A minibinder against the damage-inducible protein DinB

The target was the damage-inducible protein DinB from Balneolaceae, with the sequence: MKKCKGVLLSILVVLCWIQPLQAQETNNFKDQFNGHFDYASRVLALAEAMPAEKYSWRPDDGVMSVEEVYTHIARYNYYYLESSFGIPAPDDVDVENIESITGKEKVVDILKRSIEHVKGAIEEMPDSKLQEETQMYGNTVNGQAVLLQLITHKSEHVGQSIAYARMNGIVPPWNR

The starting design was a minibinder of 67 residues, with the sequence: GLFDMYTEDFDDFFNRWVDAAVGPGGLSDEDRRKLRELMKPIYENRDKFRDLPELEDALQKALRALR

Backbone model:
Amino acid sequence: MKKCKGVLLSILVVLCWIQPLQAQETNNFKDQFNGHFDYASRVLALAEAMPAEKYSWRPDDGVMSVEEVYTHIARYNYYYLESSFGIPAPDDVDVENIESITGKEKVVDILKRSIEHVKGAIEEMPDSKLQEETQMYGNTVNGQAVLLQLITHKSEHVGQSIAYARMNGIVPPWNR
Amino acid sequence: GLFDMYTEDFDDFFNRWVDAAVGPGGLSDEDRRKLRELMKPIYENRDKFRDLPELEDALQKALRALR
């Protein structure tokens, strides 16, 4: 009986040492992605604060308008998930035509829905998909690389949207 | 890296892109030639796209149109 207690304690100590390392490695990327994605998703508050009459404004004929930047963000929130992970947009979302949507109410709606779609997809995504090979831009990459690009592309356009707001005399809500 | 497609010659880009998208030998020789003809004008006009995801979407549409 005394020998069985010693073996059981040794097994418990070994199990404690192994599990924290695996949990840290798996949880770190999704947690970091979610934090960065939430930060970039502040663009939704900016879109809600932008006056409707400013939505068609563009700085030059050769560049996207205010609303086109928001719908461009929304389109590629859906695009990367389908293209690299095979996760389809909802049936009522026509991803190829998102950038044709105009008007504040509809644009804010699709932007919000696209953000919620990414959050749901990340929550449901098996952890193995982060290391699984896929393709992006003619490269064999892993799922983590695709998710980093999703945030990078979004953040470029969030910066663009902030500059557009400032050029029109609109202070972002988080700076008021 | 991710910017190679702005500086590569088309043949190197095409071979890398197709192998990543469908795997080595994932297309017949005939389909590979047809795809090359569809992708070449898109790639040669790559500077007309507003950003990289827009260009990639156009290339993926060319692949889907083949099938």

All structures and binding outcomes described here were computed rather than measured.

Introduced into the starting binder, alanine in place of both Arg16 and Arg64 gave a predicted affinity that was severely compromised. Arg16, in the first helix, had hydrogen-bonded to target Asn139 and the backbone of Tyr137 and Gly138, while Arg64, in the third, had formed a salt bridge with target Glu96. Alanine's side chain can do neither, and the mutant could not be placed reliably on the target. The starting design remained the parent.

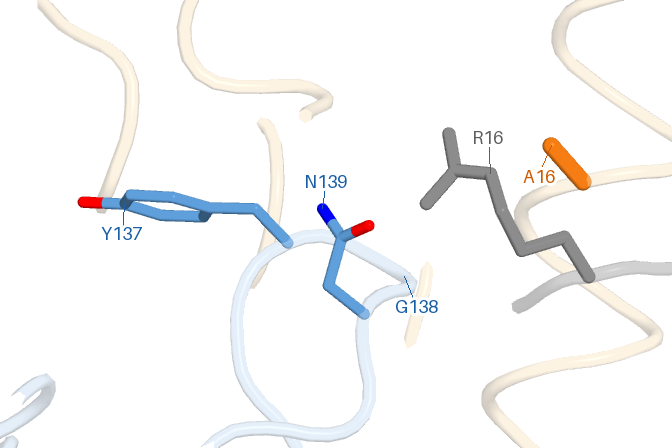
Alanine in place of binder Arg16, near target Tyr137, Gly138 and Asn139, with the old side chain gray, the new one orange and target residues blue. Each close-up shows one of several predicted models, with close polar atoms joined by dashes; only those that persist from model to model count as bonds in the text.

Benchmarked against the parent, the mutant with valine in place of Ala21 and aspartate in place of Glu56 ranked higher for predicted binding. In the first helix, valine rested against target Gln135, which alanine had only grazed. In the third, the shorter acid kept its contact with target Tyr137 and gained a hydrogen bond to target Tyr79. Either change could have helped, and both were carried forward.

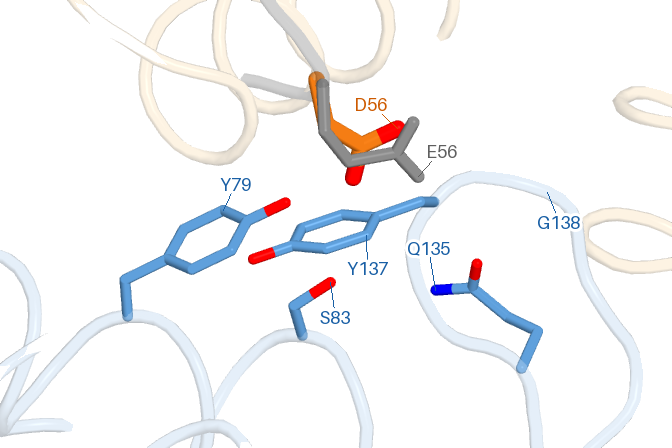
Aspartate in place of binder Glu56, near target Tyr79, Ser83 and Tyr137.

Arginine in place of Leu38 rendered the binder more potent in its modelled binding. Neither side chain at this second-helix position made a lasting contact with the target, so direct contacts did not explain the gain. Elsewhere, binder Phe3 replaced Tyr6 against target Tyr137, and binder Lys61 left target Glu96 and the like-charged Arg75, suggesting an indirect effect. This mutant became the parent.

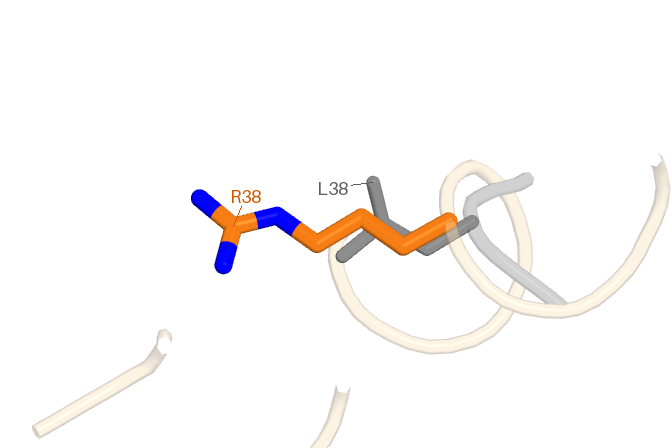
Arginine in place of binder Leu38, with no target residue close enough to be drawn.

Asparagine in place of Ala20, with tyrosine in place of Arg64, was predicted to destabilize the complex. Asparagine preserved alanine's packing against target Gly138 and added hydrogen bonds to that residue's backbone and to target Thr140. Tyrosine, however, found no partner to replace the salt bridge with target Glu96, and binder Phe3 left target Tyr137. These losses may have outweighed the new bonds, and the parent was retained.

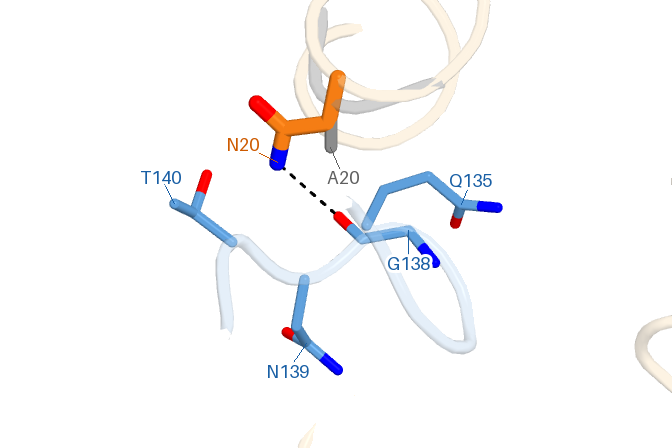
Asparagine in place of binder Ala20, near target Gly138, Asn139 and Thr140.

With asparagine in place of Asp51 and isoleucine in place of Leu52, the binder's computed affinity fell sharply. From the loop before the third helix, Asp51 had hydrogen-bonded to target His72, His153 and His157, whereas asparagine held only His153. Isoleucine lay against target Tyr137 as leucine had. The likelier cause was therefore the loss of the carboxylate, which can accept hydrogen bonds through both oxygens. Neither mutation was kept.

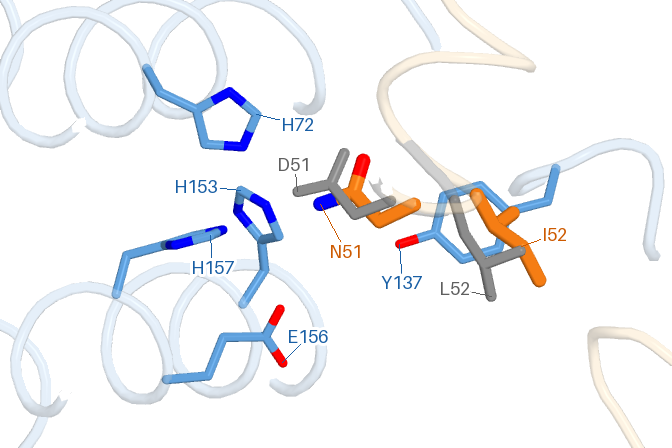
Asparagine and isoleucine in place of binder Asp51 and Leu52, near target His72, Tyr137, His153 and His157.

The mutant carrying arginine in place of Phe3 and methionine in place of Ala20 ranked far below the parent for predicted binding and was discarded. Near the binder's amino terminus, the phenyl ring had lain against target Met136, Tyr137 and Gln149, a patch that the charged arginine did not engage. Methionine extended the contact with target Gly138 to Gln135 and Thr140. Lost aromatic packing was a plausible cause, although bulk at position 20 may also have contributed.

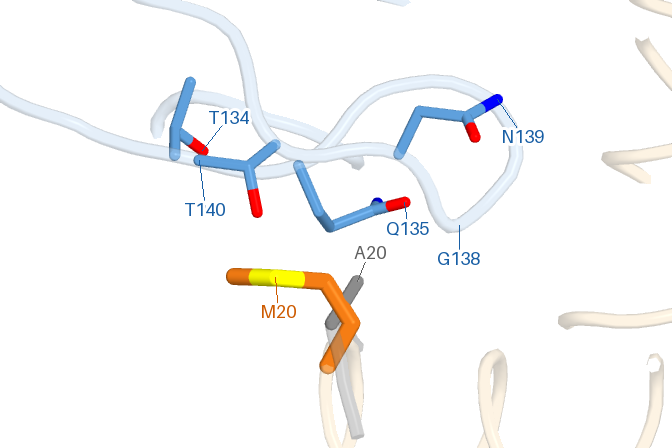
Methionine in place of binder Ala20, near target Gln135, Gly138 and Thr140.

Valine in place of Leu52 and glycine in place of Pro53 made the binder much less potent in its predicted binding. At the start of the third helix, Pro53 had nestled among target Tyr76, Tyr79, Tyr80, Tyr137 and His153; glycine merely brushed the tyrosines. Since valine still met target Tyr137, the emptying of this aromatic pocket probably mattered most. The parent was unchanged.

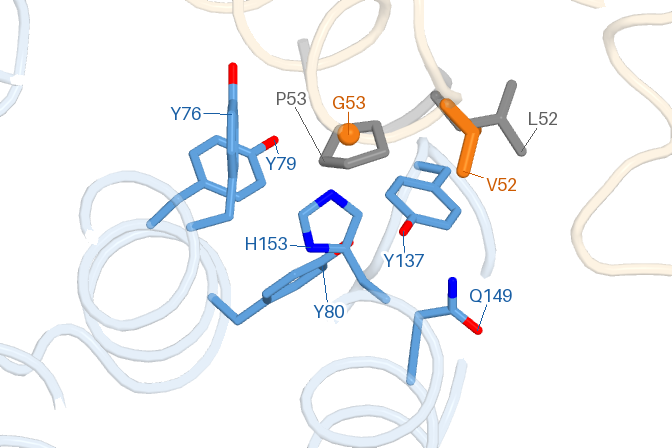
Valine and glycine in place of binder Leu52 and Pro53, near target Tyr76, Tyr79, Tyr80 and Tyr137.

The computed effect of glycine in place of Met5 and proline in place of Leu52 was to stabilize the complex. Position 5, in the binder's opening loop, had no persistent target contact before or after, and proline retained leucine's packing against target Tyr137. Binder Lys61 regained contact with target Glu96. Proline may have steadied the start of the third helix, though the contacts explained little. Both mutations entered the parent.

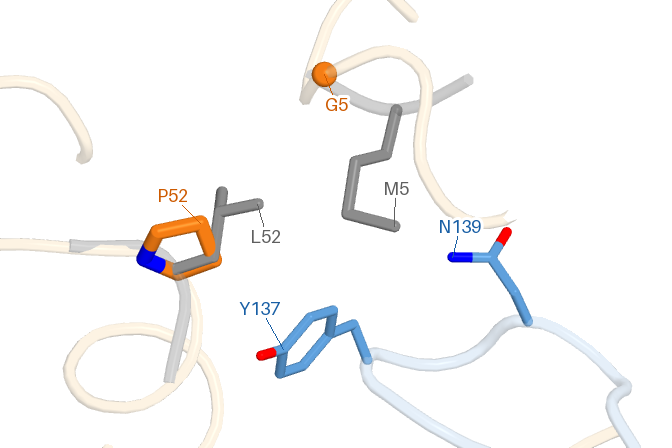
Proline and glycine in place of binder Leu52 and Met5, with target Tyr137 and Asn139.

Introduced together, leucine in place of Trp17 and valine in place of Pro53 greatly reduced the expected affinity. In the parent, the first-helix tryptophan had covered target Gly138 and the proline had filled the target's aromatic pocket. Leucine lacks the broad indole face, and branched valine may have fitted the pocket poorly, but no dependable bound structure emerged to test either idea. The mutant was set aside.

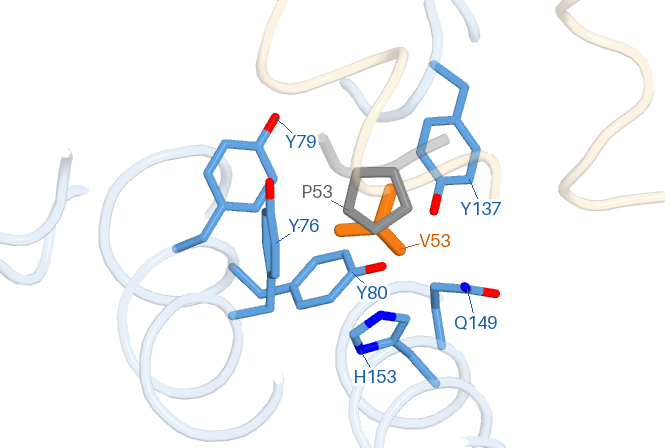
Valine in place of binder Pro53, near target Tyr76, Tyr79, Tyr80, Tyr137 and His153.

Compared with the parent, the mutant with glycine in place of Glu54 and tyrosine in place of Asp57 ranked lower for modelled binding and was not kept. Glycine removed a like-charge approach to target Glu99 but scarcely reached target Tyr76. Tyrosine spread over target Arg75, Tyr79, Val95 and Glu96, hydrogen-bonding to the Glu96 backbone. The salt bridges from binder Asp57 to target Arg75 and from binder Arg64 to target Glu96 were lost, however, and glycine may also have loosened the third helix.

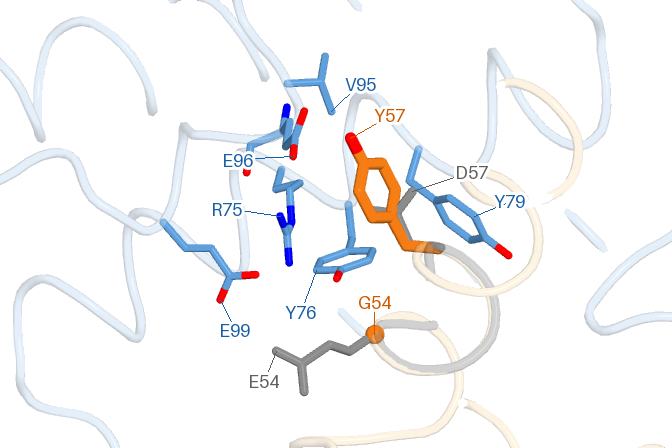
Tyrosine and glycine in place of binder Asp57 and Glu54, near target Arg75, Tyr79, Glu96 and Glu99.

Glutamine in place of Ala20 and histidine in place of Asp51 left the binder far less potent in its computed binding. Histidine made none of the aspartate's bonds to the target histidines, while glutamine traded contact with target Gly138 for packing against Thr134 and a hydrogen bond to Thr140. The binder shifted, its Trp17 and Val21 parting from target Gly138 and Gln135, as might follow from the loss of an anchor. The parent was retained.

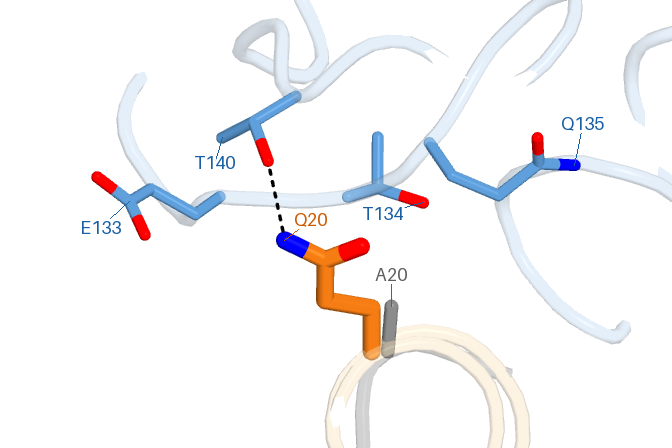
Glutamine in place of binder Ala20, near target Thr134 and Thr140, with the old binder superposed on the new pose.

Methionine in place of Gly5 and alanine in place of Val21, both reversions, destabilized the modelled complex and were not adopted. Methionine now met target Tyr137 while binder Phe3 lost it, and alanine again only skimmed target Gln135. The valine's extra bulk may have been useful, or glycine may have left room for Phe3; the paired mutations could not distinguish these readings.

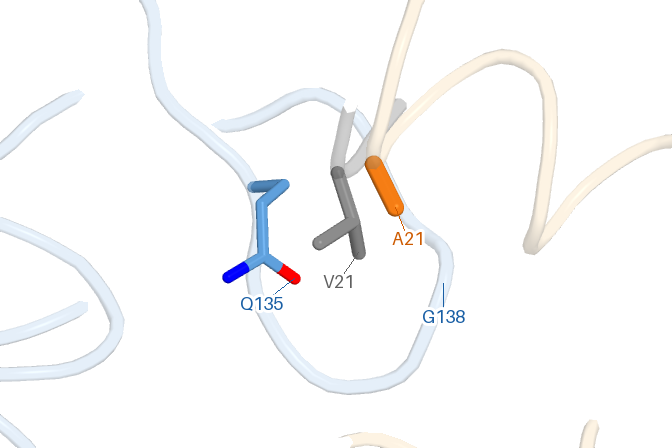
Alanine in place of binder Val21, near target Gln135 and Gly138.

Asparagine in place of Asp56 and alanine in place of Arg64 gave a much weaker predicted affinity. Asparagine stayed against target Tyr137 but lost both the hydrogen bond and the packing with target Tyr79, perhaps because an amide accepts a bond from a phenolic hydroxyl less strongly than a carboxylate does. Alanine relieved a like-charge approach to target Arg75 but forfeited the salt bridge with target Glu96. Neither was carried forward.

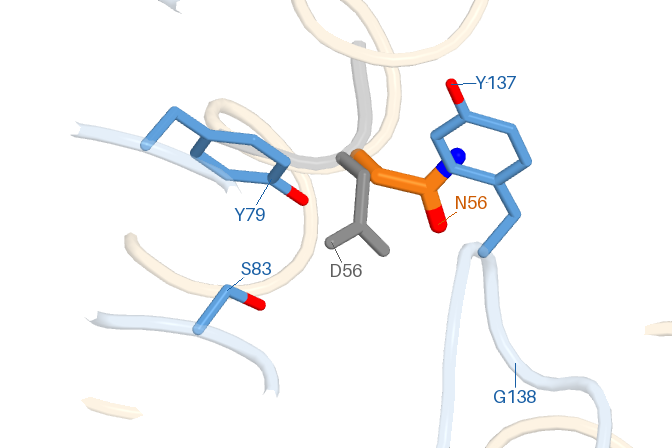
Asparagine in place of binder Asp56, near target Tyr79, Ser83 and Tyr137.

Set against the parent, the mutant with valine in place of Arg50 and methionine in place of Glu54 ranked higher for computed binding. In the loop, valine gave up a salt bridge with target Glu99 but kept contact with target Met64 and added His72. Methionine removed the negative charge near target Glu99 and lay against target His72 and Tyr76. Nonpolar side chains appeared to suit these ring surfaces, and the double mutant became the parent.

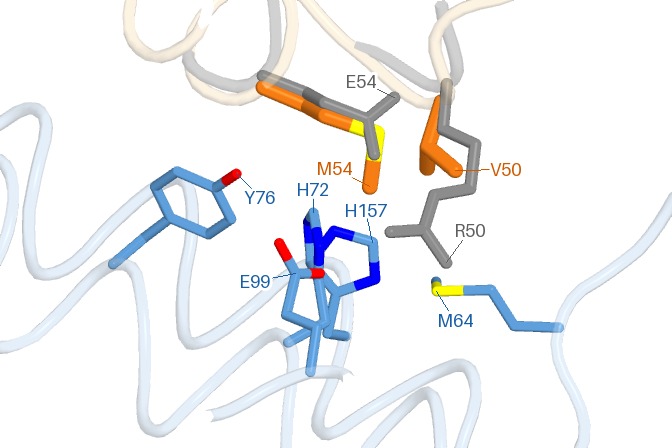
Valine and methionine in place of binder Arg50 and Glu54, near target Met64, His72, Tyr76 and Glu99.

Serine in place of Ala20 and glutamate in place of Asp51 were predicted to render the binder far less potent. Their own contacts did not explain this, since serine still met target Gly138 and glutamate still bonded to target His72, His153 and His157. However, binder Val50 lost target Met64 and His72, and binder Pro53 lost target His153, suggesting that the longer acid displaced its neighbours. The mutant was discarded.

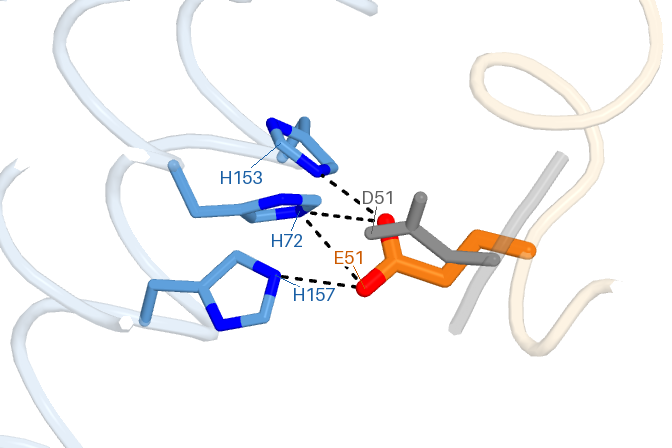
Glutamate in place of binder Asp51, near target His72, His153 and His157.

Glutamate in place of Asp57, with methionine in place of Arg64, strongly destabilized the predicted complex. Glutamate kept the salt bridge with target Arg75 and gained hydrogen bonds to target Tyr76 and Tyr79, but brought its charge close to target Glu96 and Glu99. Methionine offered nothing for the lost bridge to Glu96, and binder Met54 left target Tyr76. A poorer charge balance may have been responsible, and the parent stood.

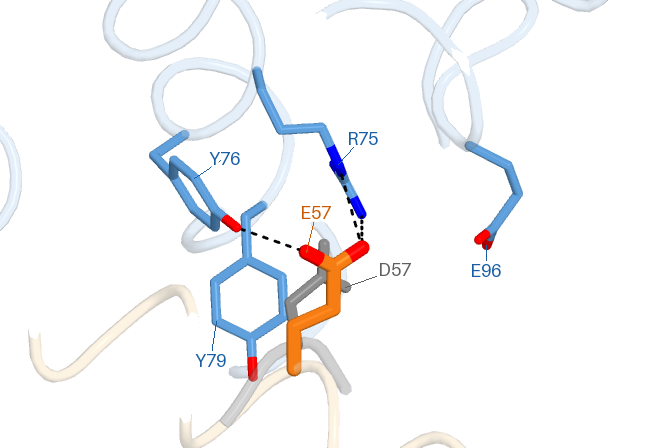
Glutamate in place of binder Asp57, near target Arg75, Tyr76, Tyr79 and Glu96.

With serine in place of Ala20 and methionine in place of Asp56, the expected affinity was heavily compromised. Ala20 had rested on target Gly138, and Asp56 had accepted a hydrogen bond from target Tyr79, a role for which methionine is poorly suited. The mutant's placement was too uncertain to confirm a cause, and neither mutation was kept.

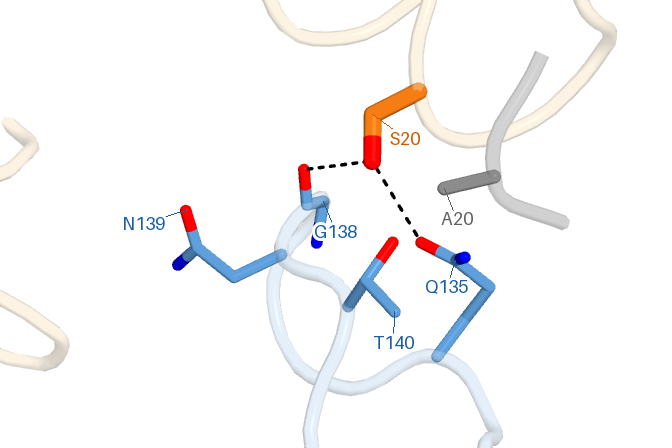
Serine in place of binder Ala20, near target Gln135, Gly138, Asn139 and Thr140.

The best design was thus the parent carrying Gly5, Val21, Arg38, Val50, Pro52, Met54 and Asp56. It ranked far above the starting design for predicted binding, and its interface was modelled with confidence. Its sequence was: GLFDGYTEDFDDFFNRWVDAVVGPGGLSDEDRRKLRERMKPIYENRDKFVDPPMLDDALQKALRALR

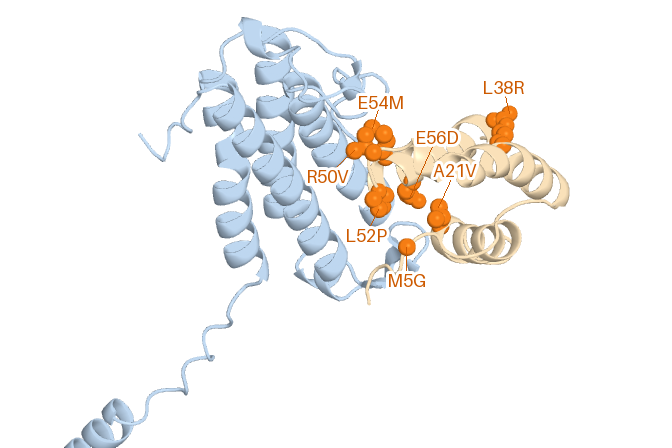
The final complex, with the target pale blue, the binder pale orange and side chains that differ from the start as orange spheres.

Because only the mutation at position 38 was made alone, preferences at individual interface positions remained inferences. The predictions favored a binder centred on a short carboxylate, Asp51, among target His72, His153 and His157, and a compact ring, Pro53, in the target's tyrosine-lined pocket. Around these they favored nonpolar binder residues: Val50 and Met54 against target Met64, His72 and Tyr76, and Pro52 and Phe3 against target Tyr137. Further along the third helix they favored charged side chains, with Asp56 bonding to target Tyr79, Asp57 pairing with target Arg75 and Arg64 with target Glu96. In the first helix, hydrogen bonds from Arg16 and packing by Trp17, a small Ala20 and Val21 held the target segment from Gln135 to Asn139.

The predictions disfavored mutants that neutralized or lengthened the binder's aspartates at positions 51 and 57, neutralized Asp56, or replaced Phe3, Ala20, Pro53 or Arg64, even when new contacts appeared. What they favored was added nonpolar packing around an intact set of anchors.